Design review of a minibinder against an actinomycete DUF6891 protein

Target, a DUF6891 domain-containing protein from Actinomycetes (possibly a single domain of it): MTAAIDAVEGDPEGYPGLTAAEARRVADEVWSAALTRQESWSDEGDYTPLSAAFADLAEAGIVARMDFTCCQTCGHAEIADERPDEATWGYAFFHQQDSEGLEPGGSDLFLAFGTFRPVDGLDPDLVGRARDGDQDARQEVAELSDVRVATLIADTLRRHGLRVDWDGTARTRICVTGLDWRKRLPV

Starting design, a 69-residue minibinder: SREEESMESLLKELKKLGFTEAEVKLLAELAKEYVGDKLPPDERRYQVRKMAKEIAREIKRRREEEKRR

This is the structural model for those sequences.
Amino acid sequence: MTAAIDAVEGDPEGYPGLTAAEARRVADEVWSAALTRQESWSDEGDYTPLSAAFADLAEAGIVARMDFTCCQTCGHAEIADERPDEATWGYAFFHQQDSEGLEPGGSDLFLAFGTFRPVDGLDPDLVGRARDGDQDARQEVAELSDVRVATLIADTLRRHGLRVDWDGTARTRICVTGLDWRKRLPV
Amino acid sequence: SREEESMESLLKELKKLGFTEAEVKLLAELAKEYVGDKLPPDERRYQVRKMAKEIAREIKRRREEEKRR
């Protein structure tokens, strides 16, 4: 920020009165408080095992993203752009609205998931009917595939010591319960 | 782009708090300065939005407190 920015004039068509100096003073105080809070933490809580689980998912062919897009609809539509190669067969993410609920001391985090193709090992007749346009078959292939990827996601999270609540269906997101989010900002 | 979507979302939220577009841009630029560029892009966008909203809420809180004095 330069001295020229210190003279930011009020928008003639908006609310006059927010100066660069006022905004910077408040920003300094907000940022200092955030740094003080993270200095008081002895570790990063459940962020550490969550991050490690996401890395393991990537090695298993599941592209996993934090803070991904504004909502589920955008995330499902855009996650294919994050696919690094054809070996990547599934995905997981939580979006920015999910991130707004993350707190030190524990909060529930919901992960969306899905697959980029039918998983291996499904009944060939079912897969063939889905390919031929049978809508019930298409839905069943998608559900079976999504359950397969979600099961691996849930198992991976549990291996890292995270608490997982999921009903086993493709219709609900995986919930990581009581997630203690203490991710430090870099200084 | 994801940058444009993040900024549009922030503008919508902060306009509801009474900030002008120019003020939102000022807060976003300040937030970018404090958050820096060491984070992965998706996380940086979230942290910038979070910081900008925290600044905005604190400014509004202080102005409401001043009105009651």

Every structure and binding outcome here was computed, not measured.

The site centred on a target helix running from Ala20 to Trp31, whose exposed face was largely nonpolar. Nearby lay a tail containing Lys183, Leu185 and Pro186, and an acidic region including Asp67, Glu78, Glu82 and Glu100. The binder's second and third helices rested on the nonpolar face, while its first helix and part of the third met the acidic region. Each variant was built on the reference, the best design so far, and compared with it.

Variant 1. L30Y with E43A ranked lower, and the starting design remained the reference. In the binder's second helix, Leu30 had rested against target Ala23 and Arg24. Tyrosine kept both, reached Ala27 and hydrogen-bonded to the Ala20 backbone. In the third helix, alanine removed the salt bridge from binder Glu43 to target Lys183. That loss may have outweighed the added contacts, though the swaps were not separated.

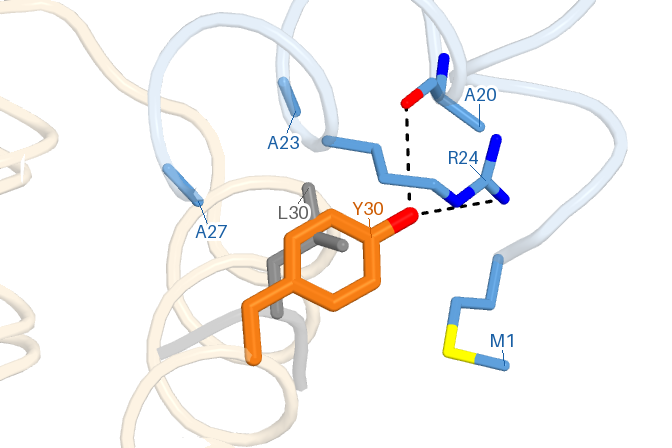
L30Y beside target Ala20, Ala23, Arg24 and Ala27, with the old side chain gray, the new one orange and target residues blue. Throughout, dashed lines are the polar contacts of just the one model drawn; a bond that most other predictions lack is treated as absent in the text.

Variant 2. T20E left predicted binding about unchanged and was not kept. Binder Thr20, in the loop after the first helix, had touched target Asp11. Glutamate made no lasting contact, as might be expected of one acid near another. The threonine's contact therefore seemed to contribute little.

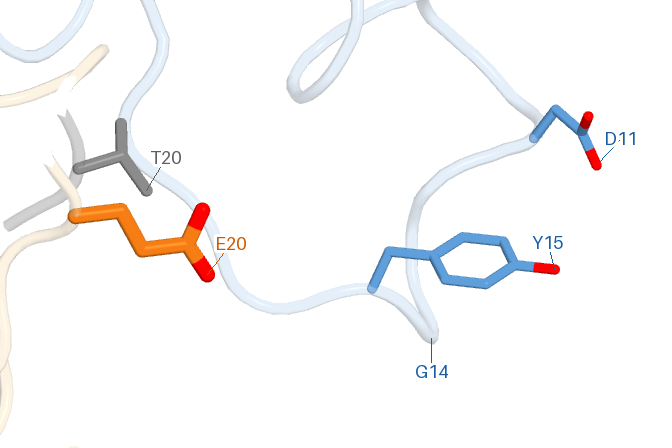
T20E with target Asp11, Gly14 and Tyr15.

Variant 3. M51F ranked about level with the reference, which stayed in place. Met51, in the binder's third helix, had lain against target Ala27, Val30 and Trp31, and phenylalanine met the same residues. This nonpolar patch apparently accepted either a flexible chain or a rigid ring.

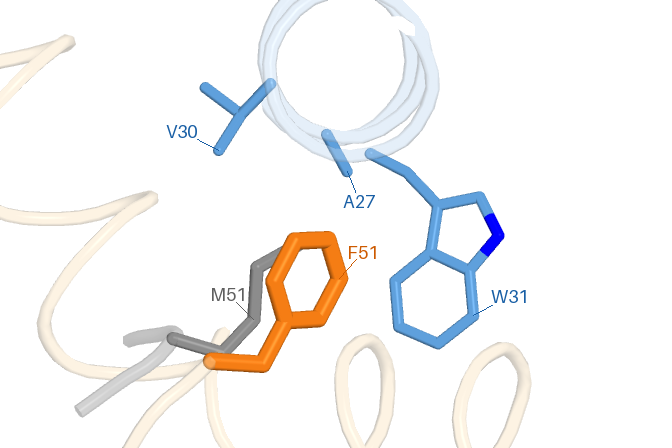
M51F against target Ala27, Val30 and Trp31.

Variant 4. Y34L with D42L was a poorer predicted binder and was dropped. In the binder's second helix, Tyr34 had covered target Ala27, Asp28 and Trp31, and leucine lost Asp28. At the start of the third helix, replacing binder Asp42 removed a like-charge approach to target Glu82 and put leucine against Arg65. Relieving that repulsion might have seemed helpful, but this comparison could not show what either swap did alone.

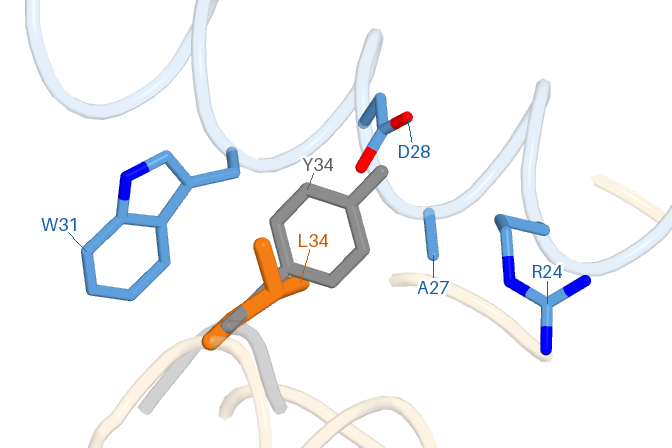
Y34L with target Arg24, Ala27, Asp28 and Trp31.

Variant 5. R49H with I55K came out far behind in the prediction and was discarded. Both positions lay in the binder's third helix, where Arg49 had formed a salt bridge with target Glu100 and Ile55 had nestled against Val26 and Ala27. The variant could not be placed reliably on the target. Histidine is shorter than arginine and mostly uncharged, while lysine brings charge to a nonpolar surface, so either swap could have been responsible.

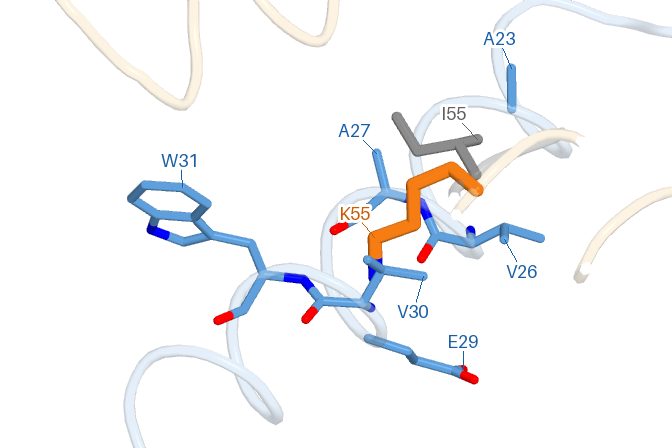
I55K, with the variant overlaid on the earlier design's pose, near target Val26, Ala27 and Val30.

Variant 6. With Y34L alone, predicted binding was essentially unchanged, and the reference stood. Leucine again kept target Ala27 and Trp31 while giving up Asp28, suggesting that nonpolar cover was enough here. The decline in variant 4 thus pointed to D42L, alone or in combination with this swap.

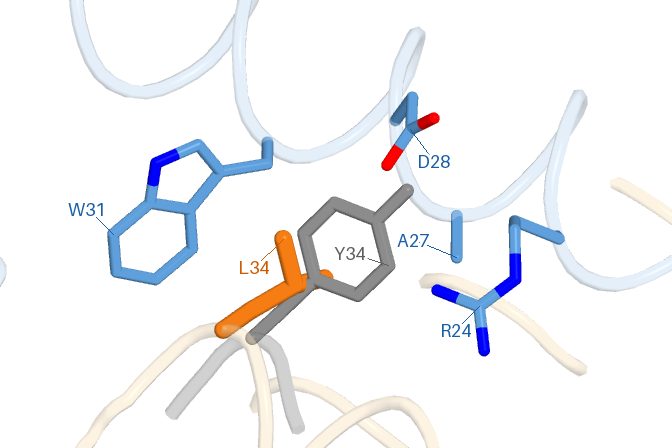
Y34L near target Ala27, Asp28 and Trp31.

Variant 7. Y46F with R57E was a better predicted binder and became the reference. In the binder's third helix, Tyr46 had touched target Asp67 and Ser99 and hydrogen-bonded to the Ser99 backbone. Phenylalanine, lacking the hydroxyl, lay against Gln96, Ser99 and Glu100 instead. Binder Arg49 and the backbone of binder Asp42 also gained hydrogen bonds to target Gln96. Position 57, in the same helix, had no persistent target contact before or after. Reseating of the ring was a plausible explanation, but an indirect effect of R57E could not be excluded.

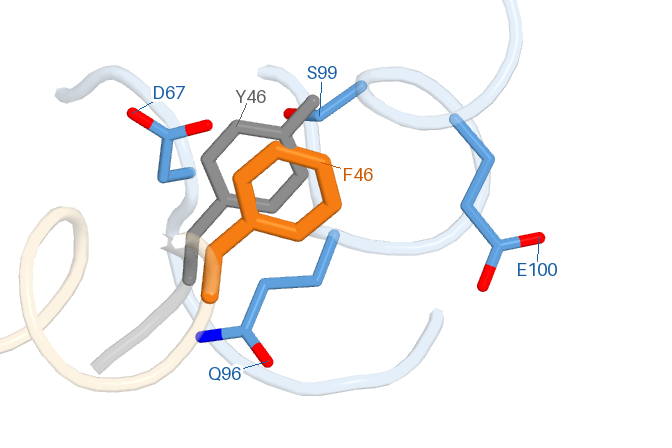
Y46F among target Asp67, Gln96, Ser99 and Glu100.

Variant 8. E54D ranked worse and was not carried forward. Both glutamate and the shorter aspartate only grazed target Val30 from the binder's third helix, so local contacts did not explain the result. Farther away, binder Lys38 lost its hold on target Pro186 and Val187. Aspartate favors helices less than glutamate does, which may have unsettled the binder.

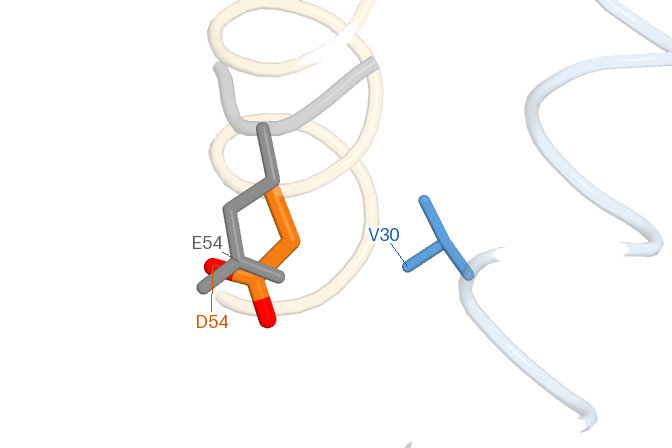
E54D beside target Val30.

Variant 9. E5R improved predicted binding and joined Y46F and R57E in the reference. In the binder's first helix, Glu5 had sat close to target Glu78, acid against acid. Arginine turned that repulsion into a salt bridge, and neighbouring binder Arg2 gained one to target Asp81. The backbone of binder Leu17 and Gly18 also formed hydrogen bonds with target Tyr15 and Gly14. Better charge matching was the likely cause of the gain.

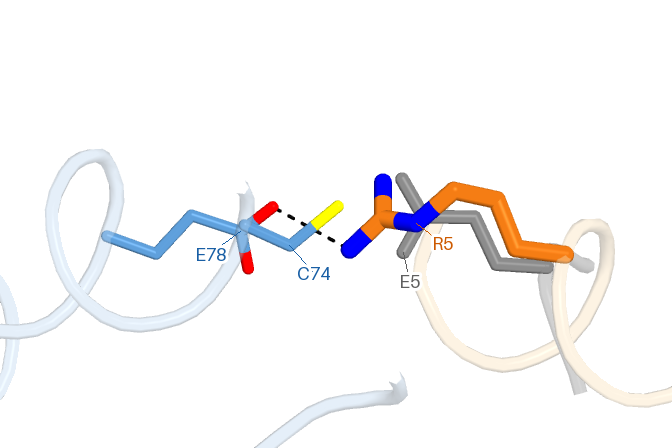
E5R with target Cys74 and Glu78.

Variant 10. R2Y with L27M ranked far lower, leaving the reference as it was. Binder Arg2 had leaned on target Phe68 and formed salt bridges with Glu78, Asp81 and Glu82. Tyrosine touched Phe68 and Thr69 and hydrogen-bonded to the Asp67 backbone, but could not pair with the acids. In the second helix, binder Leu27 had only brushed target Ala23, whereas methionine met Leu18, and the binder shifted on the target. The lost charge pairing was the likelier cause, though L27M could have contributed.

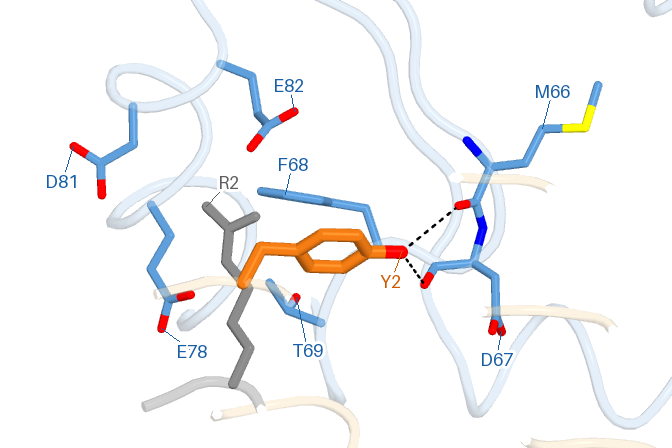
R2Y with target Asp67, Phe68, Thr69, Glu78, Asp81 and Glu82.

Variant 11. V35L with I55R was a much poorer predicted binder and was set aside. At the end of the binder's second helix, leucine touched target Trp31 just as valine had. Arginine at binder position 55 left target Val26 and Ala27 for Val30 and Ala33, and the binder adopted a different pose. Together with variant 5, this suggested that the nonpolar patch resisted a long, charged side chain, although neither variant changed Ile55 alone.

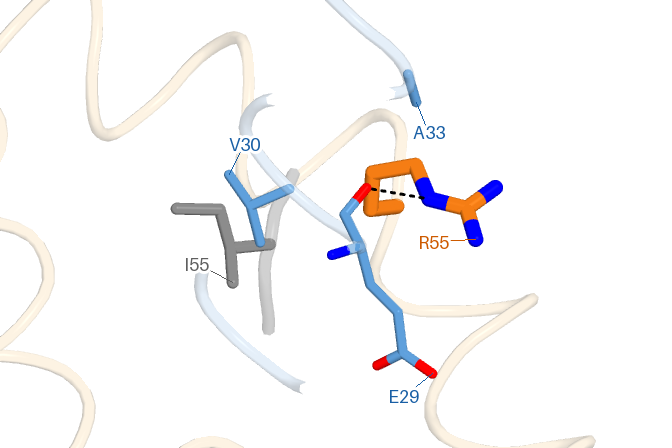
I55R, with the old binder overlaid on the new pose, near target Glu29, Val30 and Ala33.

Variant 12. V35Y with D42Y greatly reduced predicted binding and was not adopted. Tyrosine at binder position 35 kept target Trp31 and added Pro186. Binder Asp42 had by now been touching target Phe68 and hydrogen-bonding through its backbone to Gln96, whereas tyrosine there held no stable contact. Binder Gln47 also lost target Leu185. As in variant 4, a bulkier, less polar residue at 42 accompanied a decline, but crowding at 35 was also possible.

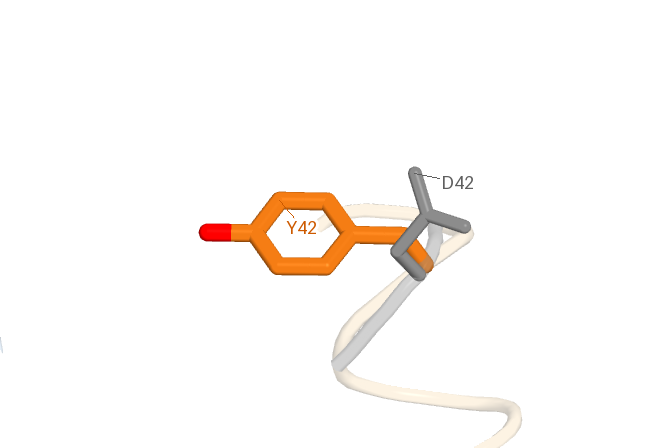
D42Y, with the old binder overlaid on the new pose and no target residue near enough to be drawn.

Variant 13. R2Y alone came out far behind in the prediction, so Arg2 was retained. Tyrosine merely touched target Glu82, and the salt bridges to Glu78, Asp81 and Glu82 were gone. This swap was thus sufficient for a large decline like that of variant 10. The ring settled differently in the two variants, but both lacked the positive charge that this acidic cluster appeared to need.

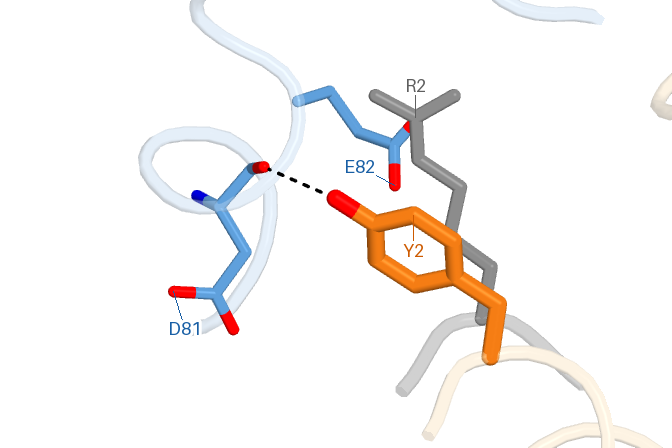
R2Y, with the old binder overlaid on the new pose, beside target Asp81 and Glu82.

Variant 14. L26I with E43A ranked lower and did not replace the reference. In the binder's second helix, Leu26 had sat on target Ala20 and Ala23, while the beta-branched isoleucine met Val8 in a shifted pose. Binder Glu43 had paired with target Lys183 despite lying close to Asp67, and alanine barely reached Tyr47, Trp181 and Lys183. Binder Arg2 also lost its bridges to target Glu78 and Asp81. Either swap could have caused the shift.

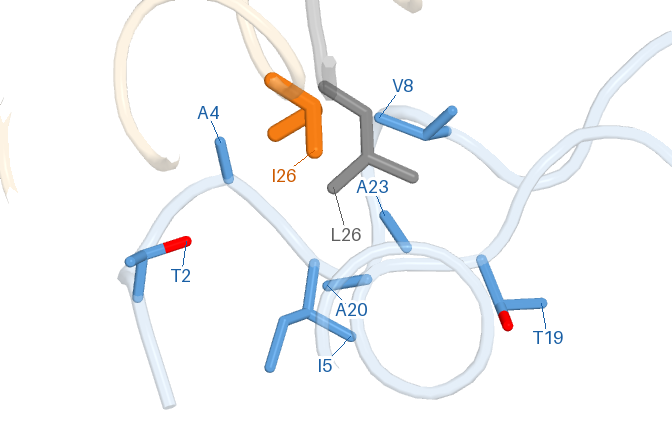
L26I with target Val8, Ala20 and Ala23.

Variant 15. Predicted binding fell sharply with E43Q, and the swap was dropped. Glutamine matched glutamate's size but lacked its charge, and made only glancing contact with target Lys183. The salt bridge therefore seemed to matter more than any repulsion from target Asp67, consistent with both E43A variants. The contacts did not explain why glutamine fared worse than the alanine-containing pair in variant 14.

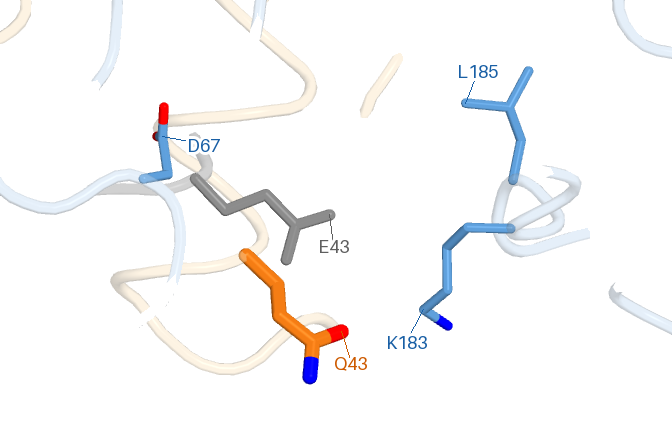
E43Q with target Asp67, Lys183 and Leu185.

Variant 16. L30Q with R63V ranked about the same, and the reference was kept. Glutamine at binder position 30 preserved leucine's contacts with target Ala23 and Arg24 and added hydrogen bonds to the backbone of Ala20 and Arg24. Late in the third helix, binder Arg63 had touched target Tyr15, hydrogen-bonded to the Pro16 backbone and paired with Glu22. Valine kept only Tyr15. Both swaps may have been neutral, or a gain may have offset a loss.

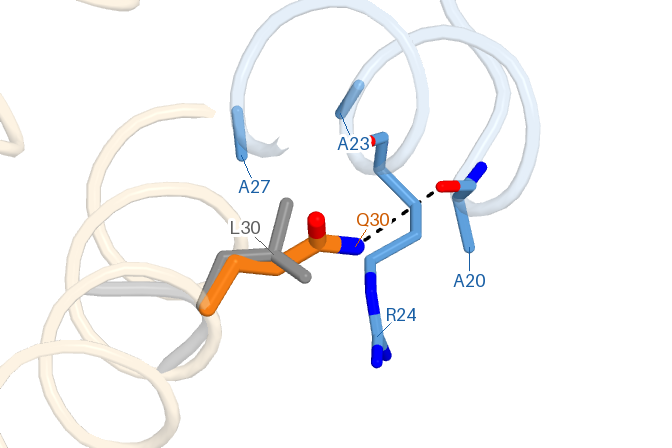
L30Q with target Ala20, Ala23, Arg24 and Ala27.

The best design overall was variant 9, carrying E5R, Y46F and R57E. It ranked far higher than the starting design, and its interface was predicted with confidence.

Final design: SREERSMESLLKELKKLGFTEAEVKLLAELAKEYVGDKLPPDERRFQVRKMAKEIAEEIKRRREEEKRR

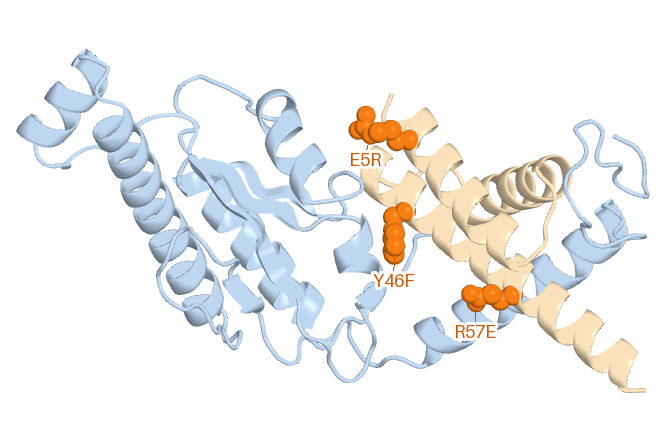
The whole final complex, with the target pale blue, the binder pale orange and side chains that differ from the start shown as orange spheres.

For this target, the predictions favored matched charges on the binder: arginine at 2 and 5 facing the target's Glu78, Asp81 and Glu82 cluster, and glutamate at 43 facing Lys183. Single swaps supported each of these. They also favored nonpolar cover of target Val26, Ala27, Val30 and Trp31, with tyrosine or leucine at binder position 34, methionine or phenylalanine at 51 and, on evidence from paired swaps, isoleucine at 55. Phenylalanine at binder position 46, against target Gln96, Ser99 and Glu100, was favored in combination with Glu57.

The predictions argued against removing the charge at binder positions 2 or 43, placing an acid at 5, or shortening Glu54 to aspartate. Less certainly, they disfavored a positive charge at 55, a bulky residue in place of Asp42, and replacing Leu26 or Arg49.